Designing a minibinder against a Protofrankia cupin domain

The target is a Cupin 2 conserved barrel domain protein from Protofrankia, possibly a single domain of the full protein, and the binder is a helical miniprotein of 78 residues.

Target sequence: MHVSVTAGTALPHDVEATLVRQGLRPYRWSAGPGEIFDEHTHAQHKVLFCVNGKIIFRVGGTDWPMRPGDRLDLPANTRHEAIAGPAGATCVEAFLPATGPQPGDVSV

Starting binder: SEEKETTIEGIVHFFDDKYPKYGKLFAEKGISDEEAFNILFEIAKKFVEELEANGVSYKDVDFMDVAKKIKKVADKIL

A model of the two together, with the target as the first chain:
């Protein structure tokens, strides 16, 4: 599995509720203008939705820009960093459990 | 509730990812990872309960807002 950004359609009113119905434990966070997330990894696959603003994820020297409605898939143990756009960003994300929903089971 | 406690645990994990230096700072003071988690959990719980007292459900919490409040407390004790 490789990192990917999938362009989305209009987001549902409650992205979190949609993900909860799919068996995930989502959470949301907001970043201010230009806020930086230093490089790190996660042991689980992460699914992340940009719900407002803009944010760019950098993986292996490649930039993955995200706009509202876009979905990021970060495979387990993928080193990544991010920077929020000039108006900040709001994201909703969840980790996929090893024995639960697979990336293809997740949609909003 | 179990769901609320899971949210608070998630906030602590989010804090650790956003501000990784604090794990090292706890260790430098001889505080075990388990003890550091418990300290951060109680701080996060306090702020989540503060938000609830002001009408914000734990289900609607912005994890970055709470993480920044935790950071301010951690800076004072470390």
């Amino acid at each position: 599995m490789h990192v990917s950004v999938t362009a989305g359609t209009a987001l549902p009113h409650d992205v979190e509720a949609t993900l909860v119905r799919q068996g995930l434990r989502p959470y949301r966070w907001s970043a201010g203008p230009g806020e930086i997330f230093d490089e790190h990894t996660h042991a689980q696959h992460k699914v992340l939705f940009c719900v407002n603003g803009k944010i760019i994820f950098r993986v292996g020297g490649t930039d993955w820009p995200m706009r509202p409605g876009d979905r990021l898939d970060l495979p387990a143990n993928t080193r990544h960093e991010a920077i929020a756009g000039p108006a900040g960003a709001t994201c909703v994300e969840a980790f996929l459990p090893a024995t639960g929903p697979q990336p293809g089971d997740v949609s909003v | 509730s179990e769901e609320k406690e899971t949210t608070i645990e998630g906030i602590v994990h989010f804090f650790d990812d956003k501000y990784p230096k604090y794990g090292k700072l706890f260790a430098e003071k001889g505080i075990s990872d388990e003890e550091a988690f418990n300290i951060l959990f109680e701080i996060a719980k306090k702020f989540v309960e503060e938000l609830e007292a002001n009408g914000v459900s734990y289900k609607d919490v912005d994890f970055m807002d709470v993480a920044k409040k935790i950071k301010k407390v951690a800076d004072k004790i470390l």

The site combines strands and loops. The target's strands supply the aromatics Tyr27, Trp29, Phe37 and Phe95, along with Arg28, Ser30, Ala31, Glu35, Ile36, Lys46 and Glu93. Its loops add Arg25, Pro26, Asp38, Glu39, His40 and His42. The starting binder meets it with helix 1, helix 4 and the loop just before helix 4.

All structures here are models, and the effects on binding are estimates that no experiment has tested. Every mutation is in the binder, and each variant is built on and compared with the best design so far, the incumbent.

1. With K72E, the binder's grip on the target is predicted to loosen. The mutation reverses a charge on helix 4, but neither Lys72 nor its glutamate replacement has a steady contact with the target. The contacts don't explain the loss, and the starting design remains the incumbent.

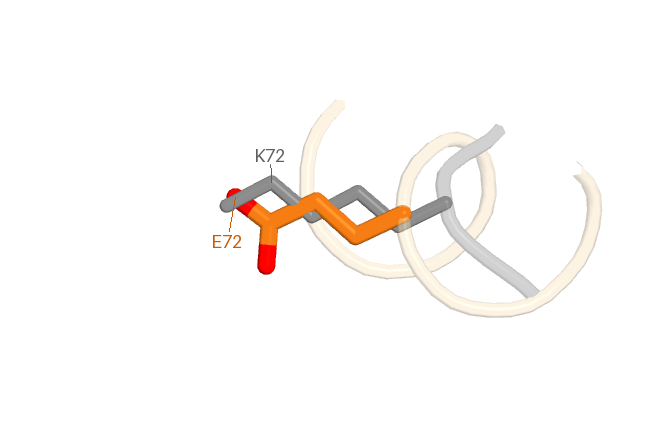
K72E, with no target residue near enough to draw; in the close-ups, old side chains are gray, new ones orange and target residues blue. These views use one predicted model apiece and draw its polar contacts as dashes; the discussion ignores those that don't recur across predictions.

2. F63M lowers the predicted affinity relative to the incumbent. Binder Phe63, on helix 4, rests against target Tyr27, and its backbone hydrogen-bonds to that of target Arg28. With methionine, the model finds no reliable placement for the binder. Methionine is hydrophobic but flexible, so the inference is that a flat, rigid ring suits this aromatic surface better. Phe63 stays.

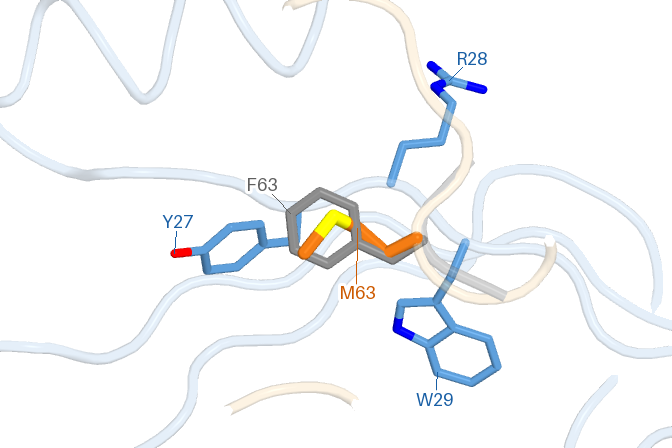
F63M beside target Tyr27, Arg28 and Trp29.

3. Under D62T and F63M together, the interface is expected to become much weaker. Binder Asp62, in the loop before helix 4, lies against target Trp29 and Ser30 and hydrogen-bonds to Ser30, including its backbone. Threonine is branched and uncharged, and may not reproduce those bonds. The docking is uncertain, and the drop exceeds that for F63M alone, suggesting that D62T adds harm in this pairing. Neither is kept.

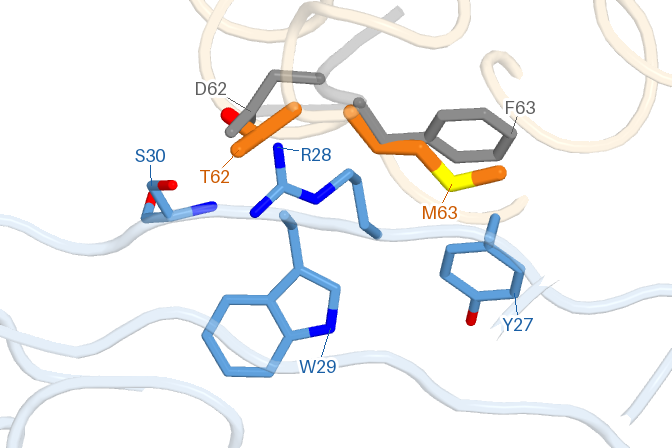
D62T and F63M laid onto the earlier design's pose, with target Tyr27, Arg28, Trp29 and Ser30.

4. Relative to the incumbent, T6E with K18F probably binds worse in the model. Both are on helix 1. Binder Thr6 touches and hydrogen-bonds to target Arg25, while binder Lys18 forms a salt bridge with target Glu35, hydrogen-bonds to the Ile36 backbone and leans on Phe37. Glutamate could in principle pair with the arginine, but phenylalanine can make neither of lysine's polar interactions. No clear binding mode emerges, and both are dropped without our knowing each one's share.

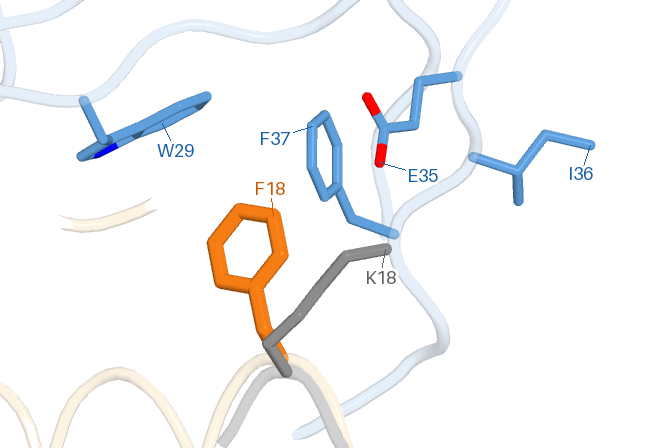
K18F near target Trp29, Glu35, Ile36 and Phe37.

5. The predicted grip of the D65E variant loosens sharply. Binder Asp65, on helix 4, has no lasting contact with the target, and glutamate only lengthens the side chain by a methylene. Even so, the model can no longer place the binder with confidence. The contacts offer no reason, and the variant is discarded.

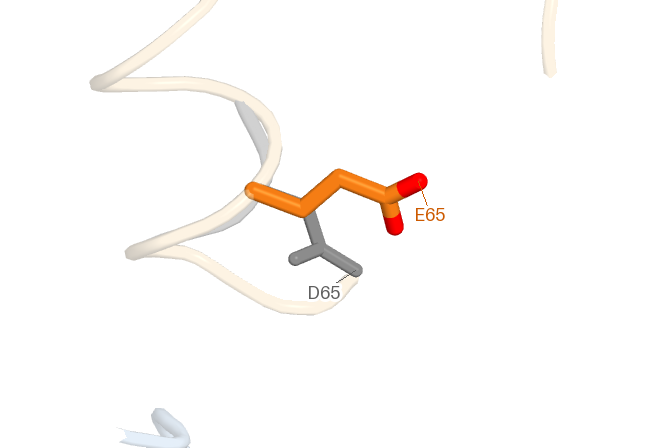
D65E laid onto the earlier design's pose, with no target residue near enough to draw.

6. K68H raises the predicted affinity over the incumbent. On helix 4, binder Lys68 forms a salt bridge with target Glu35, and histidine replaces it with a hydrogen bond to the same residue. Glu35 already has a positive partner in binder Lys18, so a shorter, less flexible donor may serve better here than another lysine. This variant becomes the incumbent.

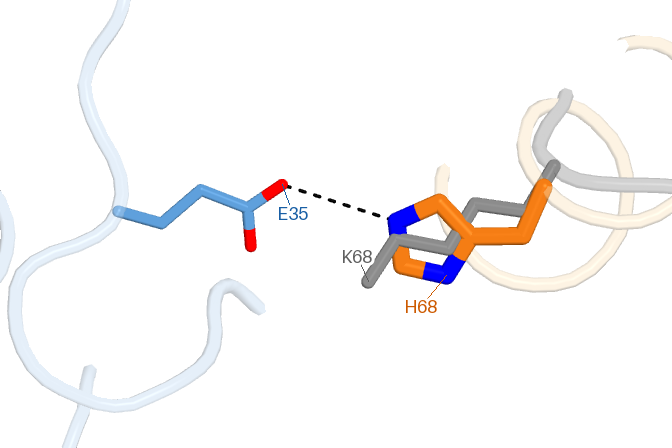
K68H beside target Glu35.

7. Under D17E, K18A and D62E, the modelled interface becomes far weaker. Binder Asp17, on helix 1, sits against target His40, and Asp62 hydrogen-bonds to target Ser30. Both keep their charge but grow longer, which could misplace the carboxylates. Alanine also removes everything Lys18 offers to target Glu35, Ile36 and Phe37. The binder has no dependable placement, no single mutation can be blamed, and the incumbent stands.

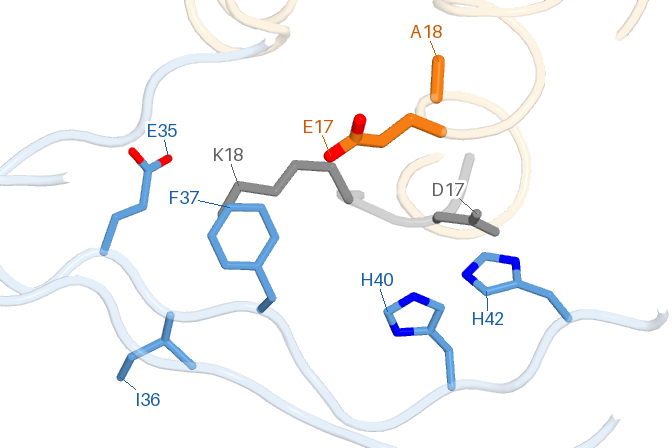
K18A and D17E laid onto the earlier design's pose, with target Glu35, Ile36, Phe37, His40 and His42.

8. Compared with the incumbent, the combination of K18M, F63M and M64E is predicted to bind much worse. Binder Met64, on helix 4, nestles among target Trp29, Ser30, Glu35 and Phe37. Glutamate would put a negative charge beside aromatic rings and another acid, just as K18M removes the positive partner of Glu35 and F63M removes a ring. Any of these could account for the unresolved docking, and none is kept.

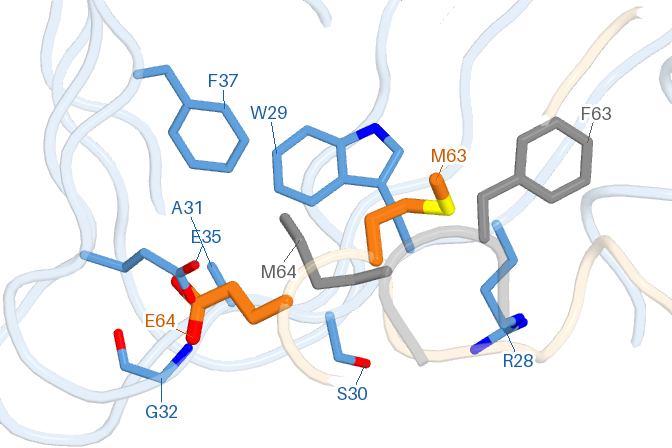
M64E and F63M laid onto the earlier design's pose, with target Arg28, Trp29, Ser30, Ala31, Glu35 and Phe37.

9. With T6D, K18L and F63L, the computed grip loosens greatly. Leucine at binder position 18 might still cover target Phe37, but has no amine for Glu35 or the Ile36 backbone. At position 63 it offers target Tyr27 no ring, and aspartate changes the group that Thr6 presents to target Arg25. The model settles on no arrangement that would separate these effects, and all are dropped.

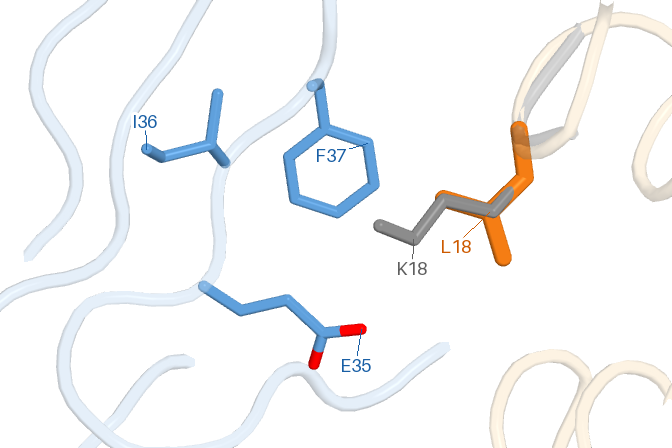
K18L laid onto the earlier design's pose, with target Glu35, Ile36 and Phe37.

10. T7I reduces the expected affinity relative to the incumbent. It swaps a small polar side chain on helix 1 for a hydrophobic one. Neither engages the target steadily, so the contacts leave this loss unexplained. Thr7 stays.

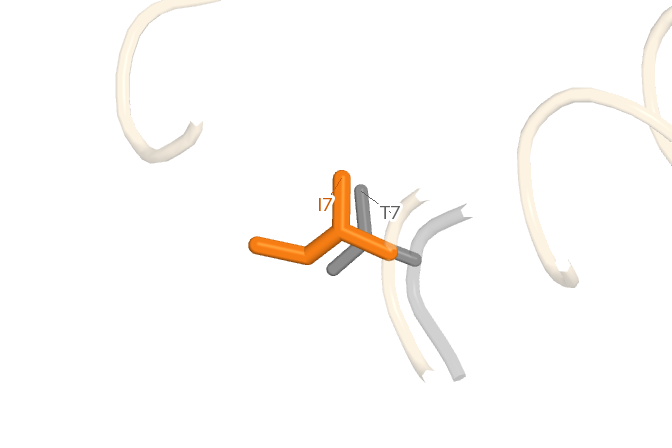
T7I, with no target residue near enough to draw.

11. Under T6F, F63P and H68K, the interface is predicted to weaken severely. Phenylalanine puts a bulky ring where binder Thr6 meets target Arg25, and H68K undoes the earlier gain at target Glu35. Proline removes the ring that faces target Tyr27 and, lacking an amide hydrogen, could disturb the backbone pairing with target Arg28. These remain guesses, since the variant docks ambiguously. It is set aside.

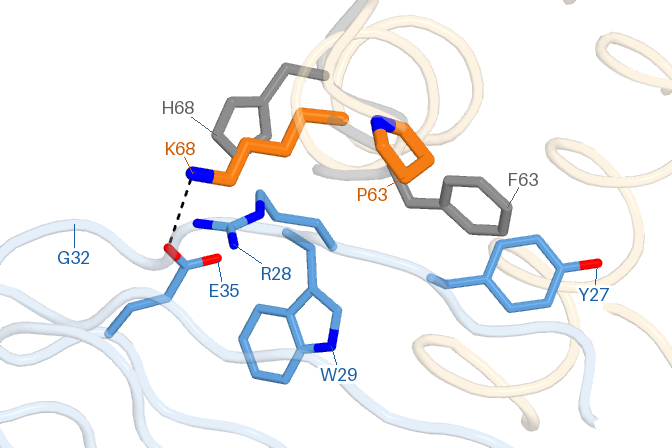
F63P and H68K near target Tyr27, Arg28, Trp29, Gly32 and Glu35.

12. Against the incumbent, T6I with D17S and H68K probably binds far worse, as modelled. Isoleucine keeps the branching of binder Thr6 but offers target Arg25 no hydroxyl. Serine shortens and neutralizes the side chain facing target His40, and position 68 again reverts to lysine. The binder's position becomes uncertain, the causes can't be separated, and the incumbent holds.

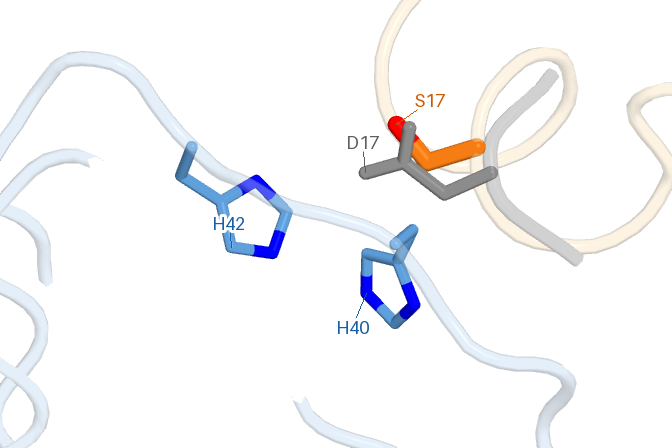
D17S laid onto the earlier design's pose, with target His40 and His42.

13. The variant carrying F14Y, D17W and K18E has a much looser predicted grip. On helix 1, binder Phe14 lies against target Tyr27 and Trp29, and tyrosine adds a hydroxyl to that aromatic contact. Tryptophan is far bulkier than the aspartate beside target His40, and K18E turns an attraction to target Glu35 into a likely repulsion. No convincing complex results, and this says little about F14Y alone. None carries forward.

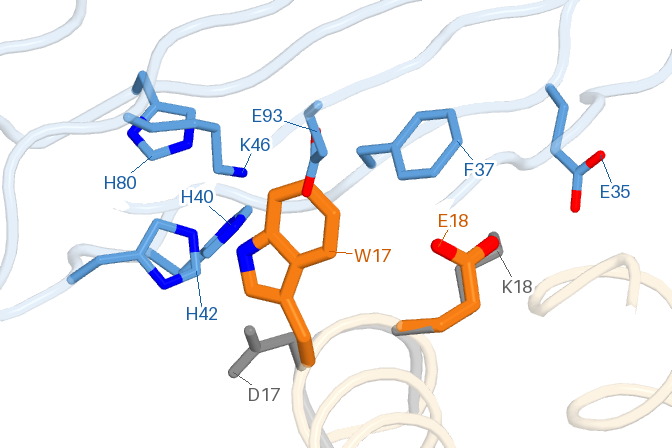
D17W and K18E laid onto the earlier design's pose, with target Glu35, Phe37, His40, His42, Lys46, His80 and Glu93.

14. K59R, D65E and K72E together increase the predicted affinity over the incumbent. Position 59 is in the loop before helix 4 and the others are on that helix, and none contacts the target steadily before or after. D65E and K72E were each unfavorable alone, in a binder that still had Lys68, so their effects appear to depend on context. The contacts don't explain the gain, and K59R can't be singled out for credit. All three enter the new incumbent.

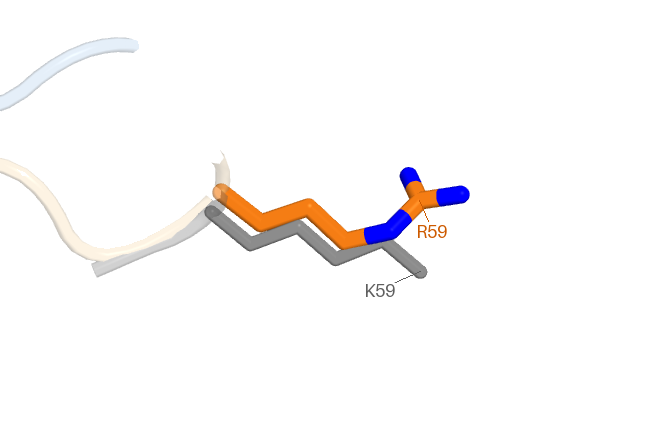
K59R, with no target residue near enough to draw.

15. Under E49D and A74V, the interface is predicted to become stronger. E49D shortens an acid on helix 3 and A74V enlarges a hydrophobic side chain on helix 4. Neither position has a steady target contact, but the binder shifts on the site. Binder Glu2 and Glu9 gain salt bridges with target Arg25, and Thr6 regains its hydrogen bond there. In exchange, binder Phe14 leaves target Tyr27, and binder Asp62 loses its contact with Trp29 and its bond to the Ser30 backbone. The better engagement of Arg25 plausibly outweighs those losses, though which mutation drives the shift is unknown. Both carry forward.

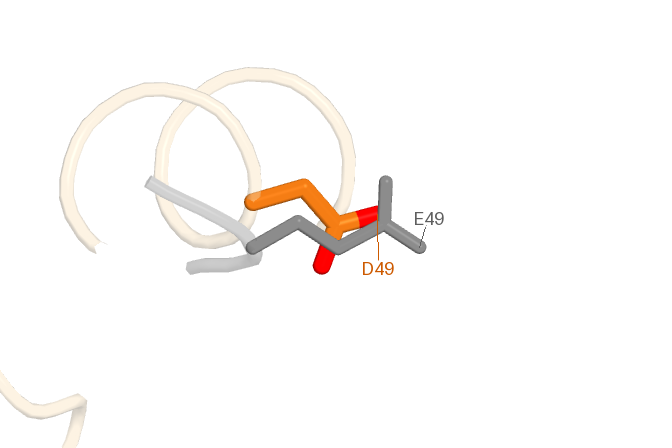
E49D, with no target residue near enough to draw.

16. Relative to the incumbent, D17L is expected to bind far worse. Binder Asp17 now rests against target His40, hydrogen-bonds to His40 and His42, and forms a salt bridge with Lys46, despite the like charge of target Glu93 nearby. Leucine is similar in shape but can make none of those polar bonds, and the model loses any firm placement of the binder. This lone mutation suggests that the pocket needs the carboxylate, so Asp17 stays.

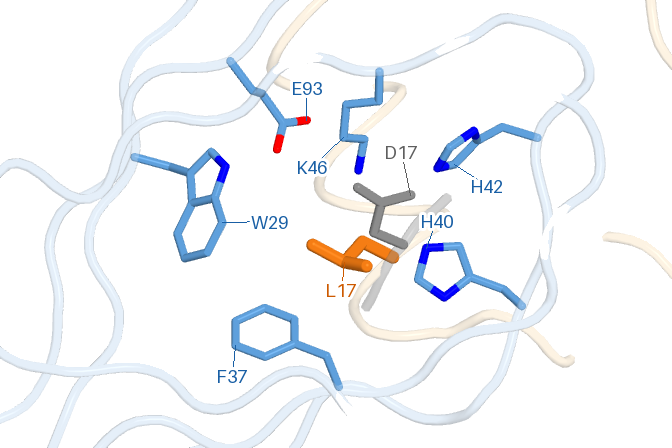
D17L among target Trp29, Phe37, His40, His42, Lys46 and Glu93.

17. The predicted grip of the D16N variant neither tightens nor loosens appreciably. Binder Asp16 is next to Asp17 on helix 1, but has no steady target contact, and neither does asparagine. Its charge seems to matter little to the interface. With no gain, the incumbent is retained.

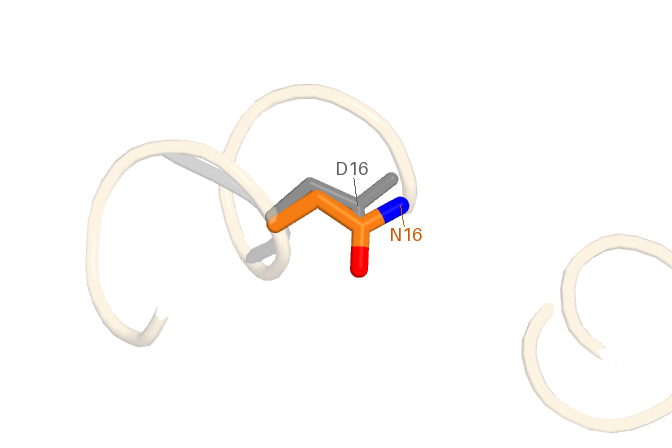
D16N, with no target residue near enough to draw.

18. D17H leaves the predicted affinity far below the incumbent's. Histidine touches target Phe37 and His40, but loses aspartate's hydrogen bonds to His40 and His42 and its salt bridge with Lys46. Binder Pro20, on helix 2, moves from target His40 to Asp38, and binder Met64 loses contact with target Ala31. Taken with D17L, this suggests that filling the space, even with a polar ring, is no substitute for a small negative group. Asp17 is kept.

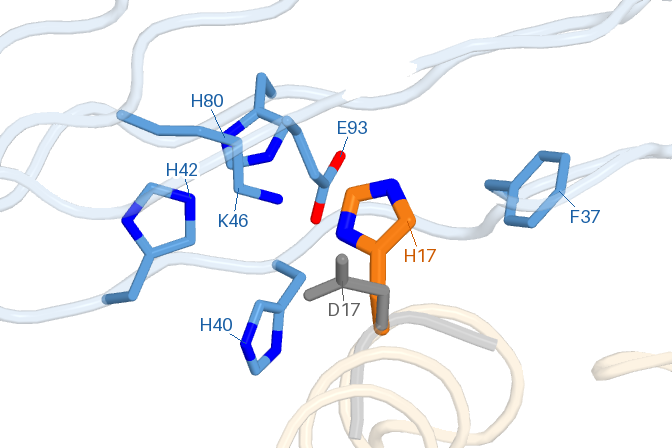
D17H among target Phe37, His40, His42, Lys46, His80 and Glu93.

The best design overall is variant 15, carrying E49D, K59R, D65E, K68H, K72E and A74V. It is predicted to bind far better than the starting design, and its interface is modelled with confidence.

Final binder: SEEKETTIEGIVHFFDDKYPKYGKLFAEKGISDEEAFNILFEIAKKFVDELEANGVSYRDVDFMEVAHKIKEVVDKIL

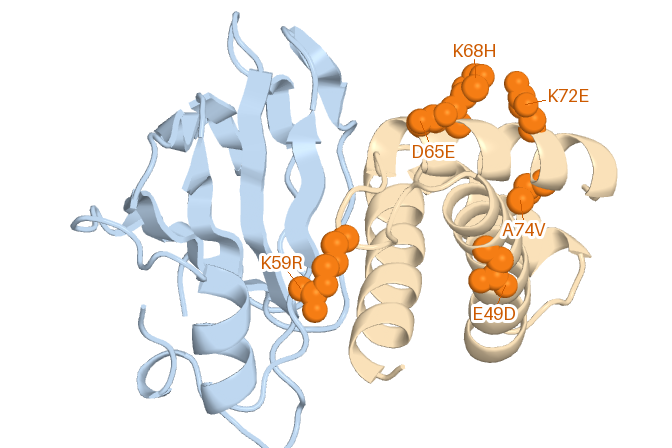
The whole final complex, with the target pale blue, the binder pale orange and side chains that differ from the start as orange spheres.

The predictions favor a binder that pairs charged anchors with cover for the target's aromatic strands. The clearest preference is a short acid at binder position 17, facing target His40, His42 and Lys46. Binder Glu2 and Glu9 supply negative charge to target Arg25, with the hydroxyl of Thr6 between them. Lysine at 18 suits target Glu35, Ile36 and Phe37, although its replacements were only tried alongside other mutations.

For the aromatic surface, the models favor rings: binder Phe63 against target Tyr27 and Trp29, Phe14 against Trp29 and Phe37, and His13 against Tyr27 and Phe95. Of these, only Phe63 was tested alone. Binder Met64 adds a flexible hydrophobic contact at target Ala31 and Glu35, and Pro20 meets target His40. Histidine is preferred to lysine at binder position 68, though neither it nor Asp62 is among the final model's steady contacts.

The predictions argue against leucine or histidine at 17, methionine at 63, and combinations that strip the positive charge from 18. They also caution against treating positions away from the interface as free, since mutations there move the expected affinity in both directions, depending on what accompanies them.